Biochemist: Exposed aromatic and aliphatic side chains on loops pose a chemical problem: a binder must displace their water and fit a surface that may move. Our site, on a flavodoxin-like domain-containing protein from Methanocella, is of that kind, and the binder is a nanobody.

The target sequence is: MKIGIIVHSQTGHNLAVAEALKAKLAAAGHSANIERINPVDPKQTDAKKIQIEKLPDLSAYDALVLAAPVQAFSLSNVMKAYLPHLPALNGKKVAIFVTKGLPFNWTGGNSSVSAIKNAVESKGGVVVGSELMAWGGDADRDKRIGDMVDRLSKLF

The starting nanobody is: QVQLVESGGGLVQPGGSLRLSCAASGSNFIFVLMGWYRQAPGEQRESVASMLSNGRSHYADSVKGRFTISRDNAKNTVALQMNSLKPEDTAVYYCHAYRQIGYGYRGYWGQGTQVTVSS

Here is the predicted structure of the unmutated complex.
């Protein structure tokens, strides 16, 4: 499948996961591209005023992954600003992953996944799975990334 | 140097009440998350209740409806009102807090206060 990984990454955490996922999807026989979204003005904090530098063309992808961090106990404002720009998804499979700093899912992780899921479904996409990952803790991070991208790759 | 100091532990009969308090010293910032963990002998430490600086809270299923968490952000304090106490609530209770540092977090632990529920 041709898979687009649409990622907002503030500190590089989501980008690191996206790169690992791209490699895992390629090893499984898929074609995966990373589409990083960035704001025109990184100082703008109002999601309704944030403009995205480049809206990726999703028409060539058979399936998508949408990824963002939790910021201030909710979905990042950049991803909030991007989601209304999703085209009609026409039954495309979508997987979600969200990174968070705090180890608890109730501190914005669950609501972030729900916000992405709702936007995808409102455009006719099919959410096939989601993952939450706390970035904290150094000892097992690479293993936790590996395990998570293994699970995500099996959704396609 | 940040220190979390618990108080209010003790011995109480089943059905009784206790109020735990935790004060942070050595800080001039608001913790993004404050809460309580407990550990009984031979058991893993478990989350009891936590509250974000915006007032949103979360409770373990075993304490819902019996325990109430509250915070005073100006004083950097968190409290746990424990009602309808059961012998199963016997544990050392630890204050726990997270500070936001940039896009990261640092956690702090108190020394613990003993709660004993016994006839």
């Amino acid at each position: 499948m041709k898979i687009g990984i649409i990622v907002h990454s503030q500190t590089g955490h989501n980008l690191a996961v996206a790169e690992a996922l791209k490699a895992k999807l390629a090893a499984a026989g898929h074609s995966a591209n990373i589409e990083r979204i960035n704001p025109v003005d990184p100082k703008q904090t109002d999601a309704k005023k944030i403009q995205i530098e480049k809206l990726p063309d999703l028409s060539a992808y058979d399936a998508l992954v949408l990824a963002a961090p939790v910021q201030a106990f909710s979905l990042s404002n950049v991803m909030k600003a991007y989601l209304p720009h999703l085209p009609a998804l026409n039954g495309k499979k979508v997987a979600i992953f969200v990174t968070k700093g705090l180890p608890f899912n109730w501190t914005g992780g669950n609501s972030s996944v729900s916000a992405i899921k709702n936007a995808v479904e409102s455009k006719g996409g099919v959410v096939v799975g989601s993952e939450l990952m706390a970035w904290g803790g150094d000892a097992d991070r690479d293993k936790r990334i590996g395990d998570m991208v293994d699970r995500l790759s099996k959704l396609f | 140097q940040v220190q979390l100091v618990e108080s209010g532990g003790g011995l109480v009969q089943p059905g009784g009440s206790l109020r735990l308090s935790c004060a942070a010293s050595g800080s001039n910032f608001i913790f993004v998350l404050m809460g309580w963990y407990r550990q009984a002998p031979g058991e893993q430490r478990e989350s009891v209740a936590s509250m974000l600086s915006n007032g949103r809270s979360h409770y373990a299923d075993s304490v819902k409806g019996r325990f109430t968490i509250s915070r005073d952000n100006a004083k950097n304090t968190v409290a746990l009102q424990m009602n309808s106490l059961k012998p199963e609530d016997t544990a050392v209770y630890y204050c726990h807090a997270y500070r936001q540092i940039g896009y990261g977090y640092r956690g702090y632990w108190g020394q613990g206060t003993q709660v004993t529920v016994s006839s």

Structural biologist: The structures and binding effects, however plausible, are all computed rather than measured. Numbering runs sequentially along each chain, not by an antibody scheme. Each mutant is built on the reference, the best design so far, and compared with it.

Biochemist: Is binding predicted to be lost with L52I and Y105V? The binder's L52, in CDR2, lies against the target's F73, W106 and T107, and Y105, in CDR3, against the target's G101 and L102.

Structural biologist: No, it's predicted to improve, and this mutant becomes the reference. Both new residues keep those partners. The binder's V32 and L33 now reach the target's L102, though Y98 loses the target's F104. The smaller valine may let CDR1 approach, but the two replacements share the credit.

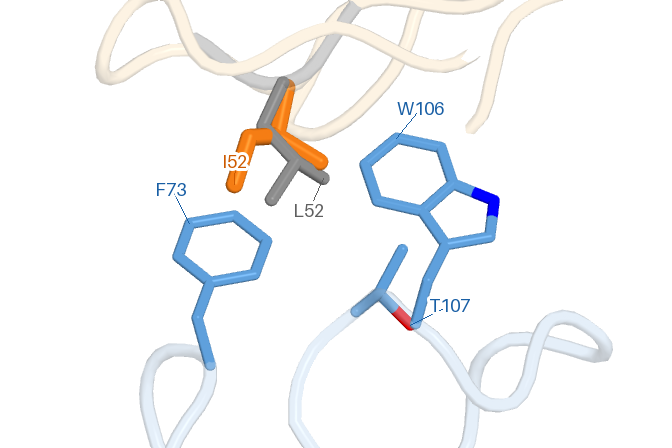
L52I beside the target's F73, W106 and T107, with the old side chain gray, the new one orange and target residues blue. Dashes in these pictures mark polar contacts in a single prediction; the text follows the consensus of the predictions, so the two can differ.

Biochemist: Do I52W and Y103S enhance binding? I52 meets the target's F73, W106 and T107, while Y103, in CDR3, rests on the target's Q10 and T11.

Structural biologist: No, predicted binding is greatly diminished, and no reliable complex emerges. Tryptophan may be too bulky between the target's aromatics, and serine gives up a whole ring. Either could be responsible.

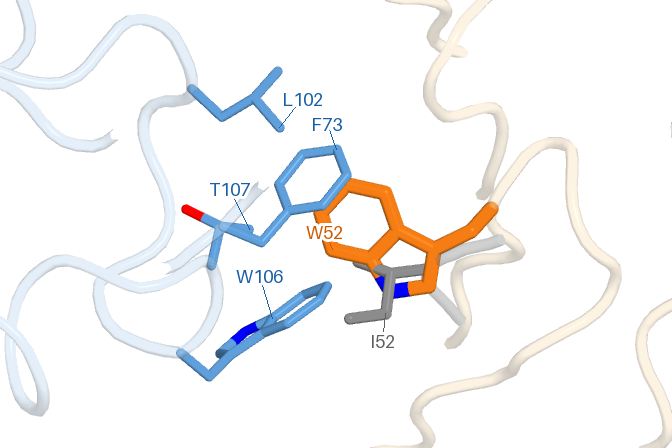
I52W with the target's F73, L102, W106 and T107.

Biochemist: Is the mutant with S53I and V105L predicted to be the better binder? S53, in CDR2, grazes the target's F73, and V105 sits against the target's G101 and L102.

Structural biologist: No, predicted worse. I53 does settle against F73, and L105 keeps valine's partners. But the binder's V32 loses F73 and L102, and I52 loses the target's T107. Added bulk at either position may displace neighbouring contacts.

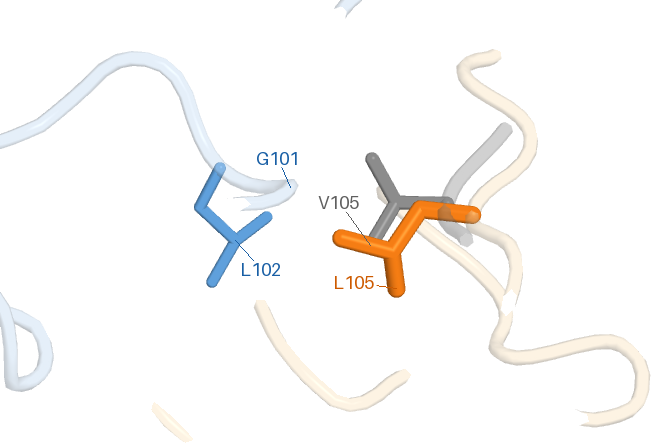
V105L with the target's G101 and L102.

Biochemist: Assess whether V32P is likely to gain or lose affinity. V32, in CDR1, touches the target's F73 and L102.

Structural biologist: Likely to lose a great deal, with no dependable docking. Proline is nonpolar too, but it restricts the backbone and lacks an amide hydrogen, so it may distort CDR1.

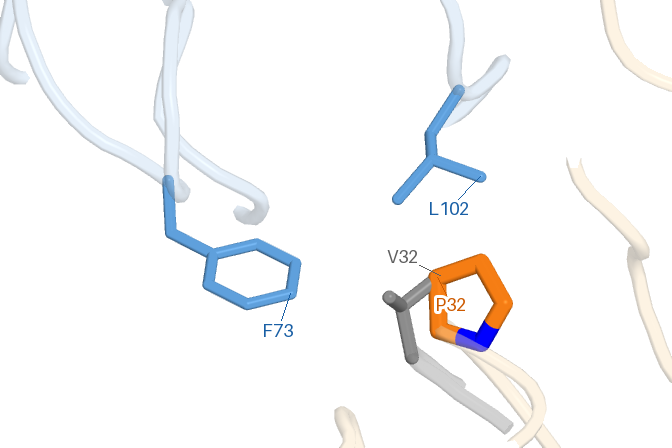
V32P with the target's F73 and L102.

Biochemist: Is binding lost with S50G and Y98R? S50, in CDR2, contacts the target's W106, and Y98, in CDR3, covers the target's L102 and P103.

Structural biologist: Yes, predicted binding declines sharply, and the nanobody's placement becomes uncertain. Arginine would bring a charge onto nonpolar side chains, while glycine removes a small support for W106. This pair alone cannot separate the effects.

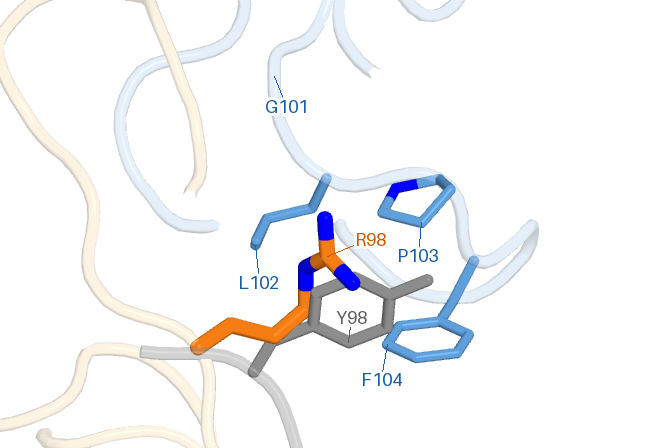
Y98R with the target's G101, L102, P103 and F104.

Biochemist: Is binding enhanced by R56V with Y103T? R56, in CDR2, hydrogen-bonds to the backbone of the target's W106, and Y103 touches the target's Q10 and T11.

Structural biologist: No, it's predicted to be diminished. V56 lies against W106, but its side chain cannot hydrogen-bond, and T103 reaches only T11. The lost bond, the shorter reach or both could account for it.

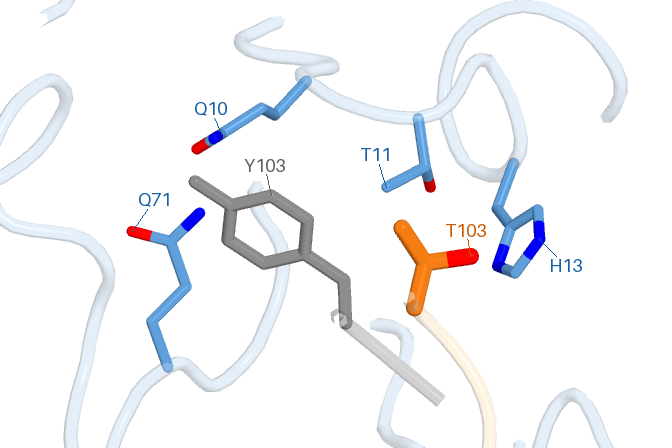
Y103T with the target's Q10, T11, H13 and Q71.

Biochemist: Is L33G predicted to be the better binder? L33, in CDR1, contacts the target's L102, F104 and W106.

Structural biologist: No, predicted far worse, without a convincing bound arrangement. Leucine bridges those hydrophobic side chains, so glycine probably leaves a gap among them and may also loosen the backbone.

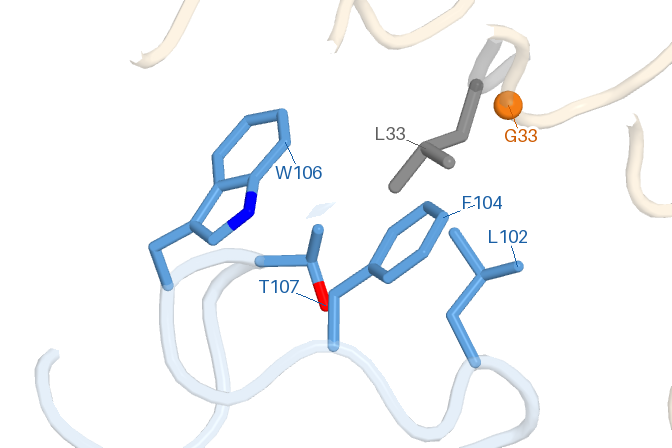
L33G with the target's L102, F104, W106 and T107.

Biochemist: Would you expect I52E to gain or lose affinity? The isoleucine nestles against the target's F73, W106 and T107.

Structural biologist: I'd expect a large loss, and the model finds no trustworthy fit. A carboxylate would have to shed water beside two aromatic side chains, with no positive partner among those residues to compensate.

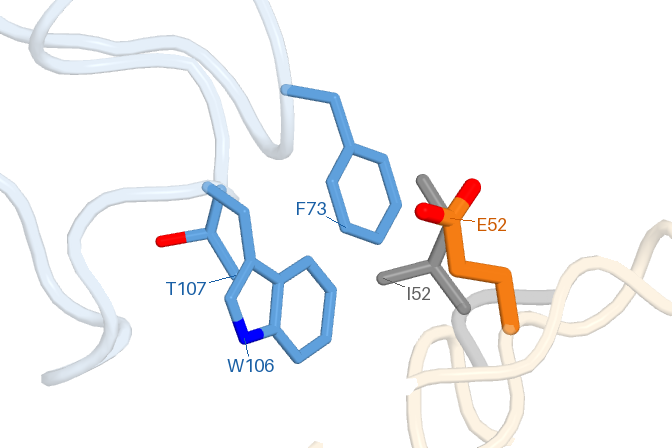
I52E with the target's F73, W106 and T107.

Biochemist: Is binding lost with V32R and Y98I? V32 meets the target's F73 and L102, and Y98 the target's L102 and P103.

Structural biologist: Yes, predicted binding falls steeply, leaving no well-defined complex. Arginine may be too long and charged for valine's place, and isoleucine lacks the flat face that tyrosine can offer a proline. I can't assign the loss to either.

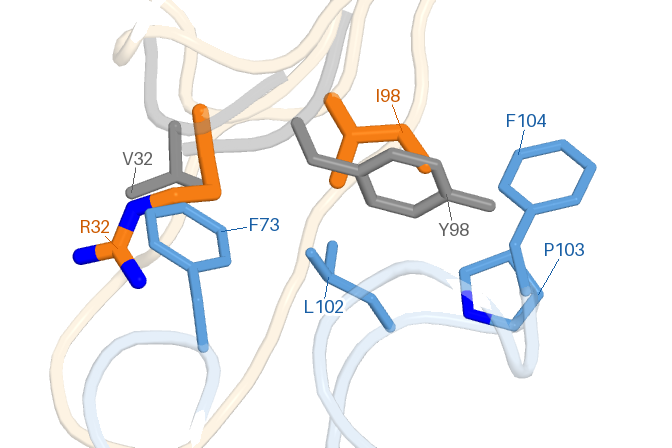
V32R and Y98I with the target's F73, L102, P103 and F104.

Biochemist: Does L33K enhance binding? Again, L33 lies among the target's L102, F104 and W106.

Structural biologist: No, binding is predicted to be much diminished, and the docking is unreliable. Lysine has a hydrocarbon stem, but it is unbranched and ends in a charge. Together with glycine, it suggests that this position needs both bulk and nonpolar character.

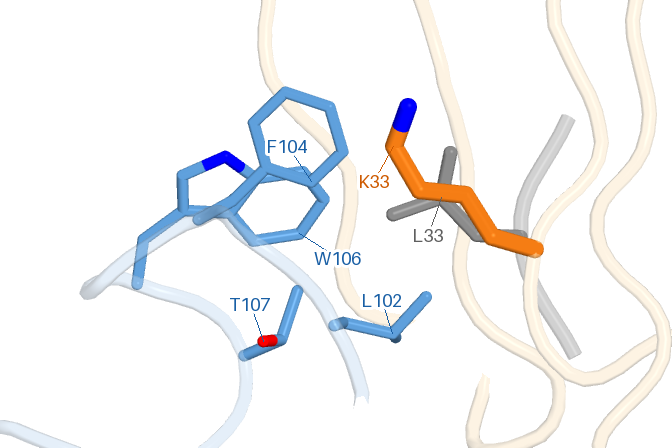
L33K with the target's L102, F104, W106 and T107.

Biochemist: Is the mutant with S50G and Y103Q predicted to bind better? S50 supports the target's W106, and Y103 lies on the target's Q10 and T11.

Structural biologist: No, predicted worse. G50 only brushes W106, and Q103 keeps just T11. The binder's Y98 regains the target's F104, but V32 loses the target's F73. Both replacements thin the interface, which may explain the decline. Since a complex still forms with G50, Y98R looks the likelier cause of the earlier collapse.

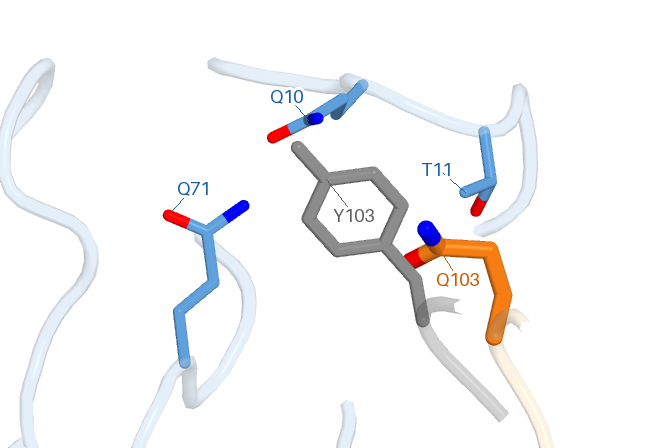
Y103Q with the target's Q10, T11 and Q71.

Biochemist: Assess whether N54F is likely to gain or lose affinity. N54, in CDR2, makes only glancing contact with the target's F73.

Structural biologist: Likely to lose affinity. The new ring finds no lasting partner, while the binder's V32 and I52 lose the target's L102 and T107, respectively. Perhaps CDR2 shifts without asparagine; an aromatic placed near another need not stack with it.

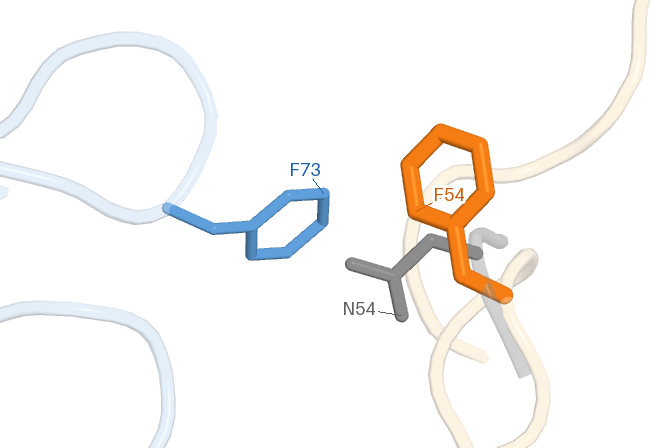
N54F with the target's F73.

Biochemist: Is binding lost with I52L and G107L? I52 touches the target's F73, W106 and T107, whereas the binder's G107, in CDR3, has no persistent contact.

Structural biologist: No, a gain is predicted, making this the reference, with V105 retained. The restored L52 keeps the same partners, and L107 still makes no stable contact. The binder's N54 now engages F73 and Y98 regains the target's F104, while Y103 leaves the target's Q10. L107 might steady CDR3, or L52 might fit better; the contacts don't settle which.

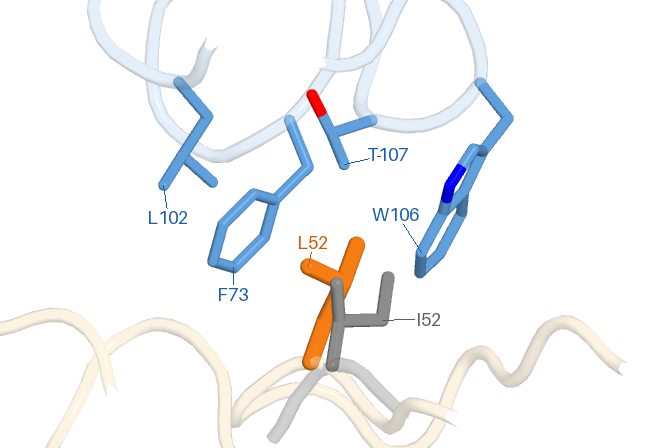
I52L with the target's F73, L102, W106 and T107.

Biochemist: Is binding enhanced by S57T? S57, in CDR2, just skims the target's W106.

Structural biologist: No, predicted binding is essentially unaltered, so the reference stands. Threonine stays equally peripheral, although the binder's Y103 picks up the target's H13. An extra methyl at the rim probably buries little.

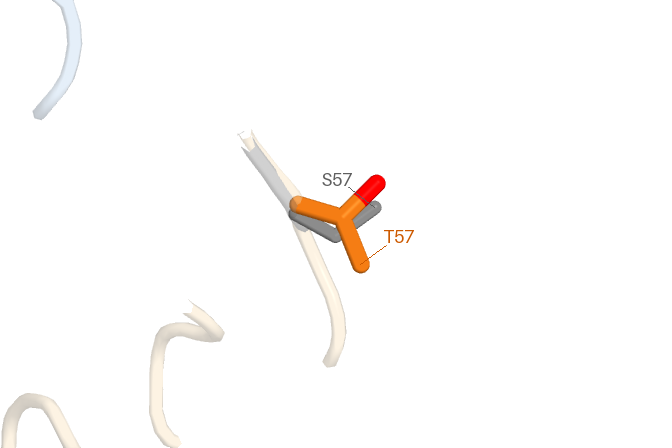
S57T, with no target residue near enough to be drawn.

Biochemist: Is V32T predicted to be the better binder? V32 still contacts the target's F73 and L102.

Structural biologist: No, predicted comparable, and we keep valine. Threonine holds both contacts, probably because its shape is similar. The binder's L33 loses L102, and Y103 leaves the target's T11 for H13, also hydrogen-bonding to the target's T99, including its backbone. These changes may offset one another.

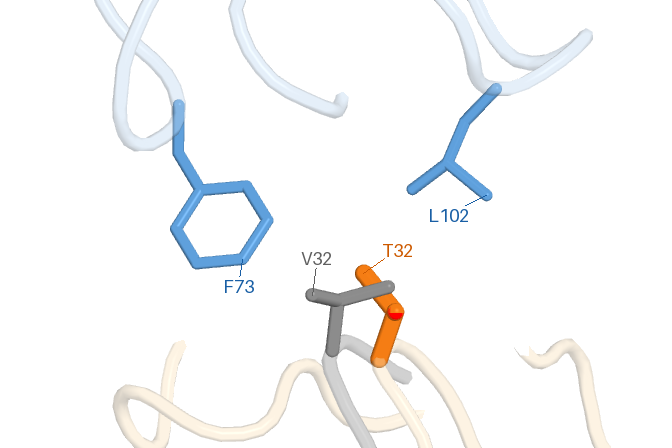
V32T with the target's F73 and L102.

Biochemist: Is V32A likely to gain or lose affinity, starting from the same valine against the target's F73 and L102?

Structural biologist: Likely to gain, and it becomes the reference. A32 keeps F73, though both it and L33 lose L102. The binder's Y103 trades the target's T11 for H13 and T99, hydrogen-bonding to T99. A smaller side chain may ease the fit, but Y103 moves similarly with threonine without a benefit, so the contacts don't fully explain the gain.

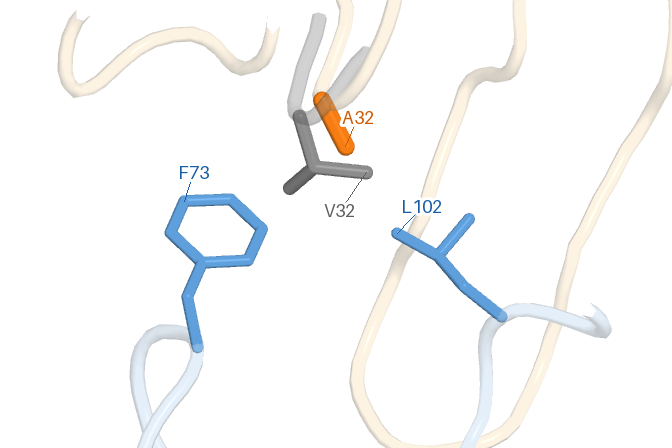
V32A with the target's F73 and L102.

Biochemist: Is binding lost with L52Q and N54Y? L52 meets the target's F73, W106 and T107, and N54 also rests on F73.

Structural biologist: Yes, predicted binding declines heavily, and no credible complex remains. Glutamine puts a polar amide in a hydrophobic spot, while tyrosine may disturb CDR2 as phenylalanine seems to. Either or both could matter.

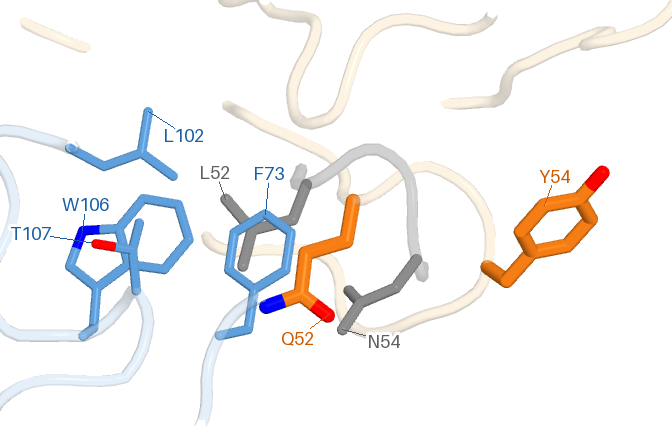
L52Q and N54Y with the target's F73, L102, W106 and T107.

Biochemist: Which design comes out best overall?

Structural biologist: The one carrying V32A, Y105V and G107L, with leucine back at 52. It is predicted to bind far better than the start, though its modelled interface is only moderately certain.

Its sequence is: QVQLVESGGGLVQPGGSLRLSCAASGSNFIFALMGWYRQAPGEQRESVASMLSNGRSHYADSVKGRFTISRDNAKNTVALQMNSLKPEDTAVYYCHAYRQIGYGVRLYWGQGTQVTVSS

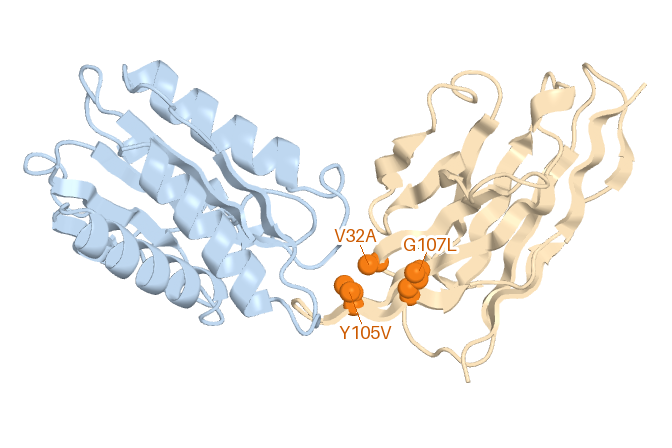
The whole final complex, with the target pale blue, the binder pale orange and side chains that differ from the start as orange spheres.

Biochemist: So what does this target want from a binder?

Structural biologist: The predictions favor a close nonpolar fit around the target's F73 and its loop from G101 to T107. That means leucine at binder position 33 against F104 and W106, and leucine or isoleucine at 52 against F73, W106 and T107. Position 32 suits a small residue beside F73, with alanine the best tried.

In CDR3, the favored design has Y98 over the target's L102, P103 and F104, and V105 over G101 and L102. Its Y103 reaches the target's H13, K100, G101 and W135 and hydrogen-bonds to T99. Around the edge, the binder's S50, R56 and H58 flank W106, N54 touches F73, and R56 now hydrogen-bonds to F73's backbone. Support for the tyrosines, V105, L107, S50 and R56 comes only from paired replacements.

The predictions disfavor charge at 33 or 52, glycine at 33, proline at 32 and phenylalanine at 54. Less certainly, they argue against tryptophan or glutamine at 52, arginine at 32, extra bulk at 53 or 105, and giving up the tyrosine at 98 or 103.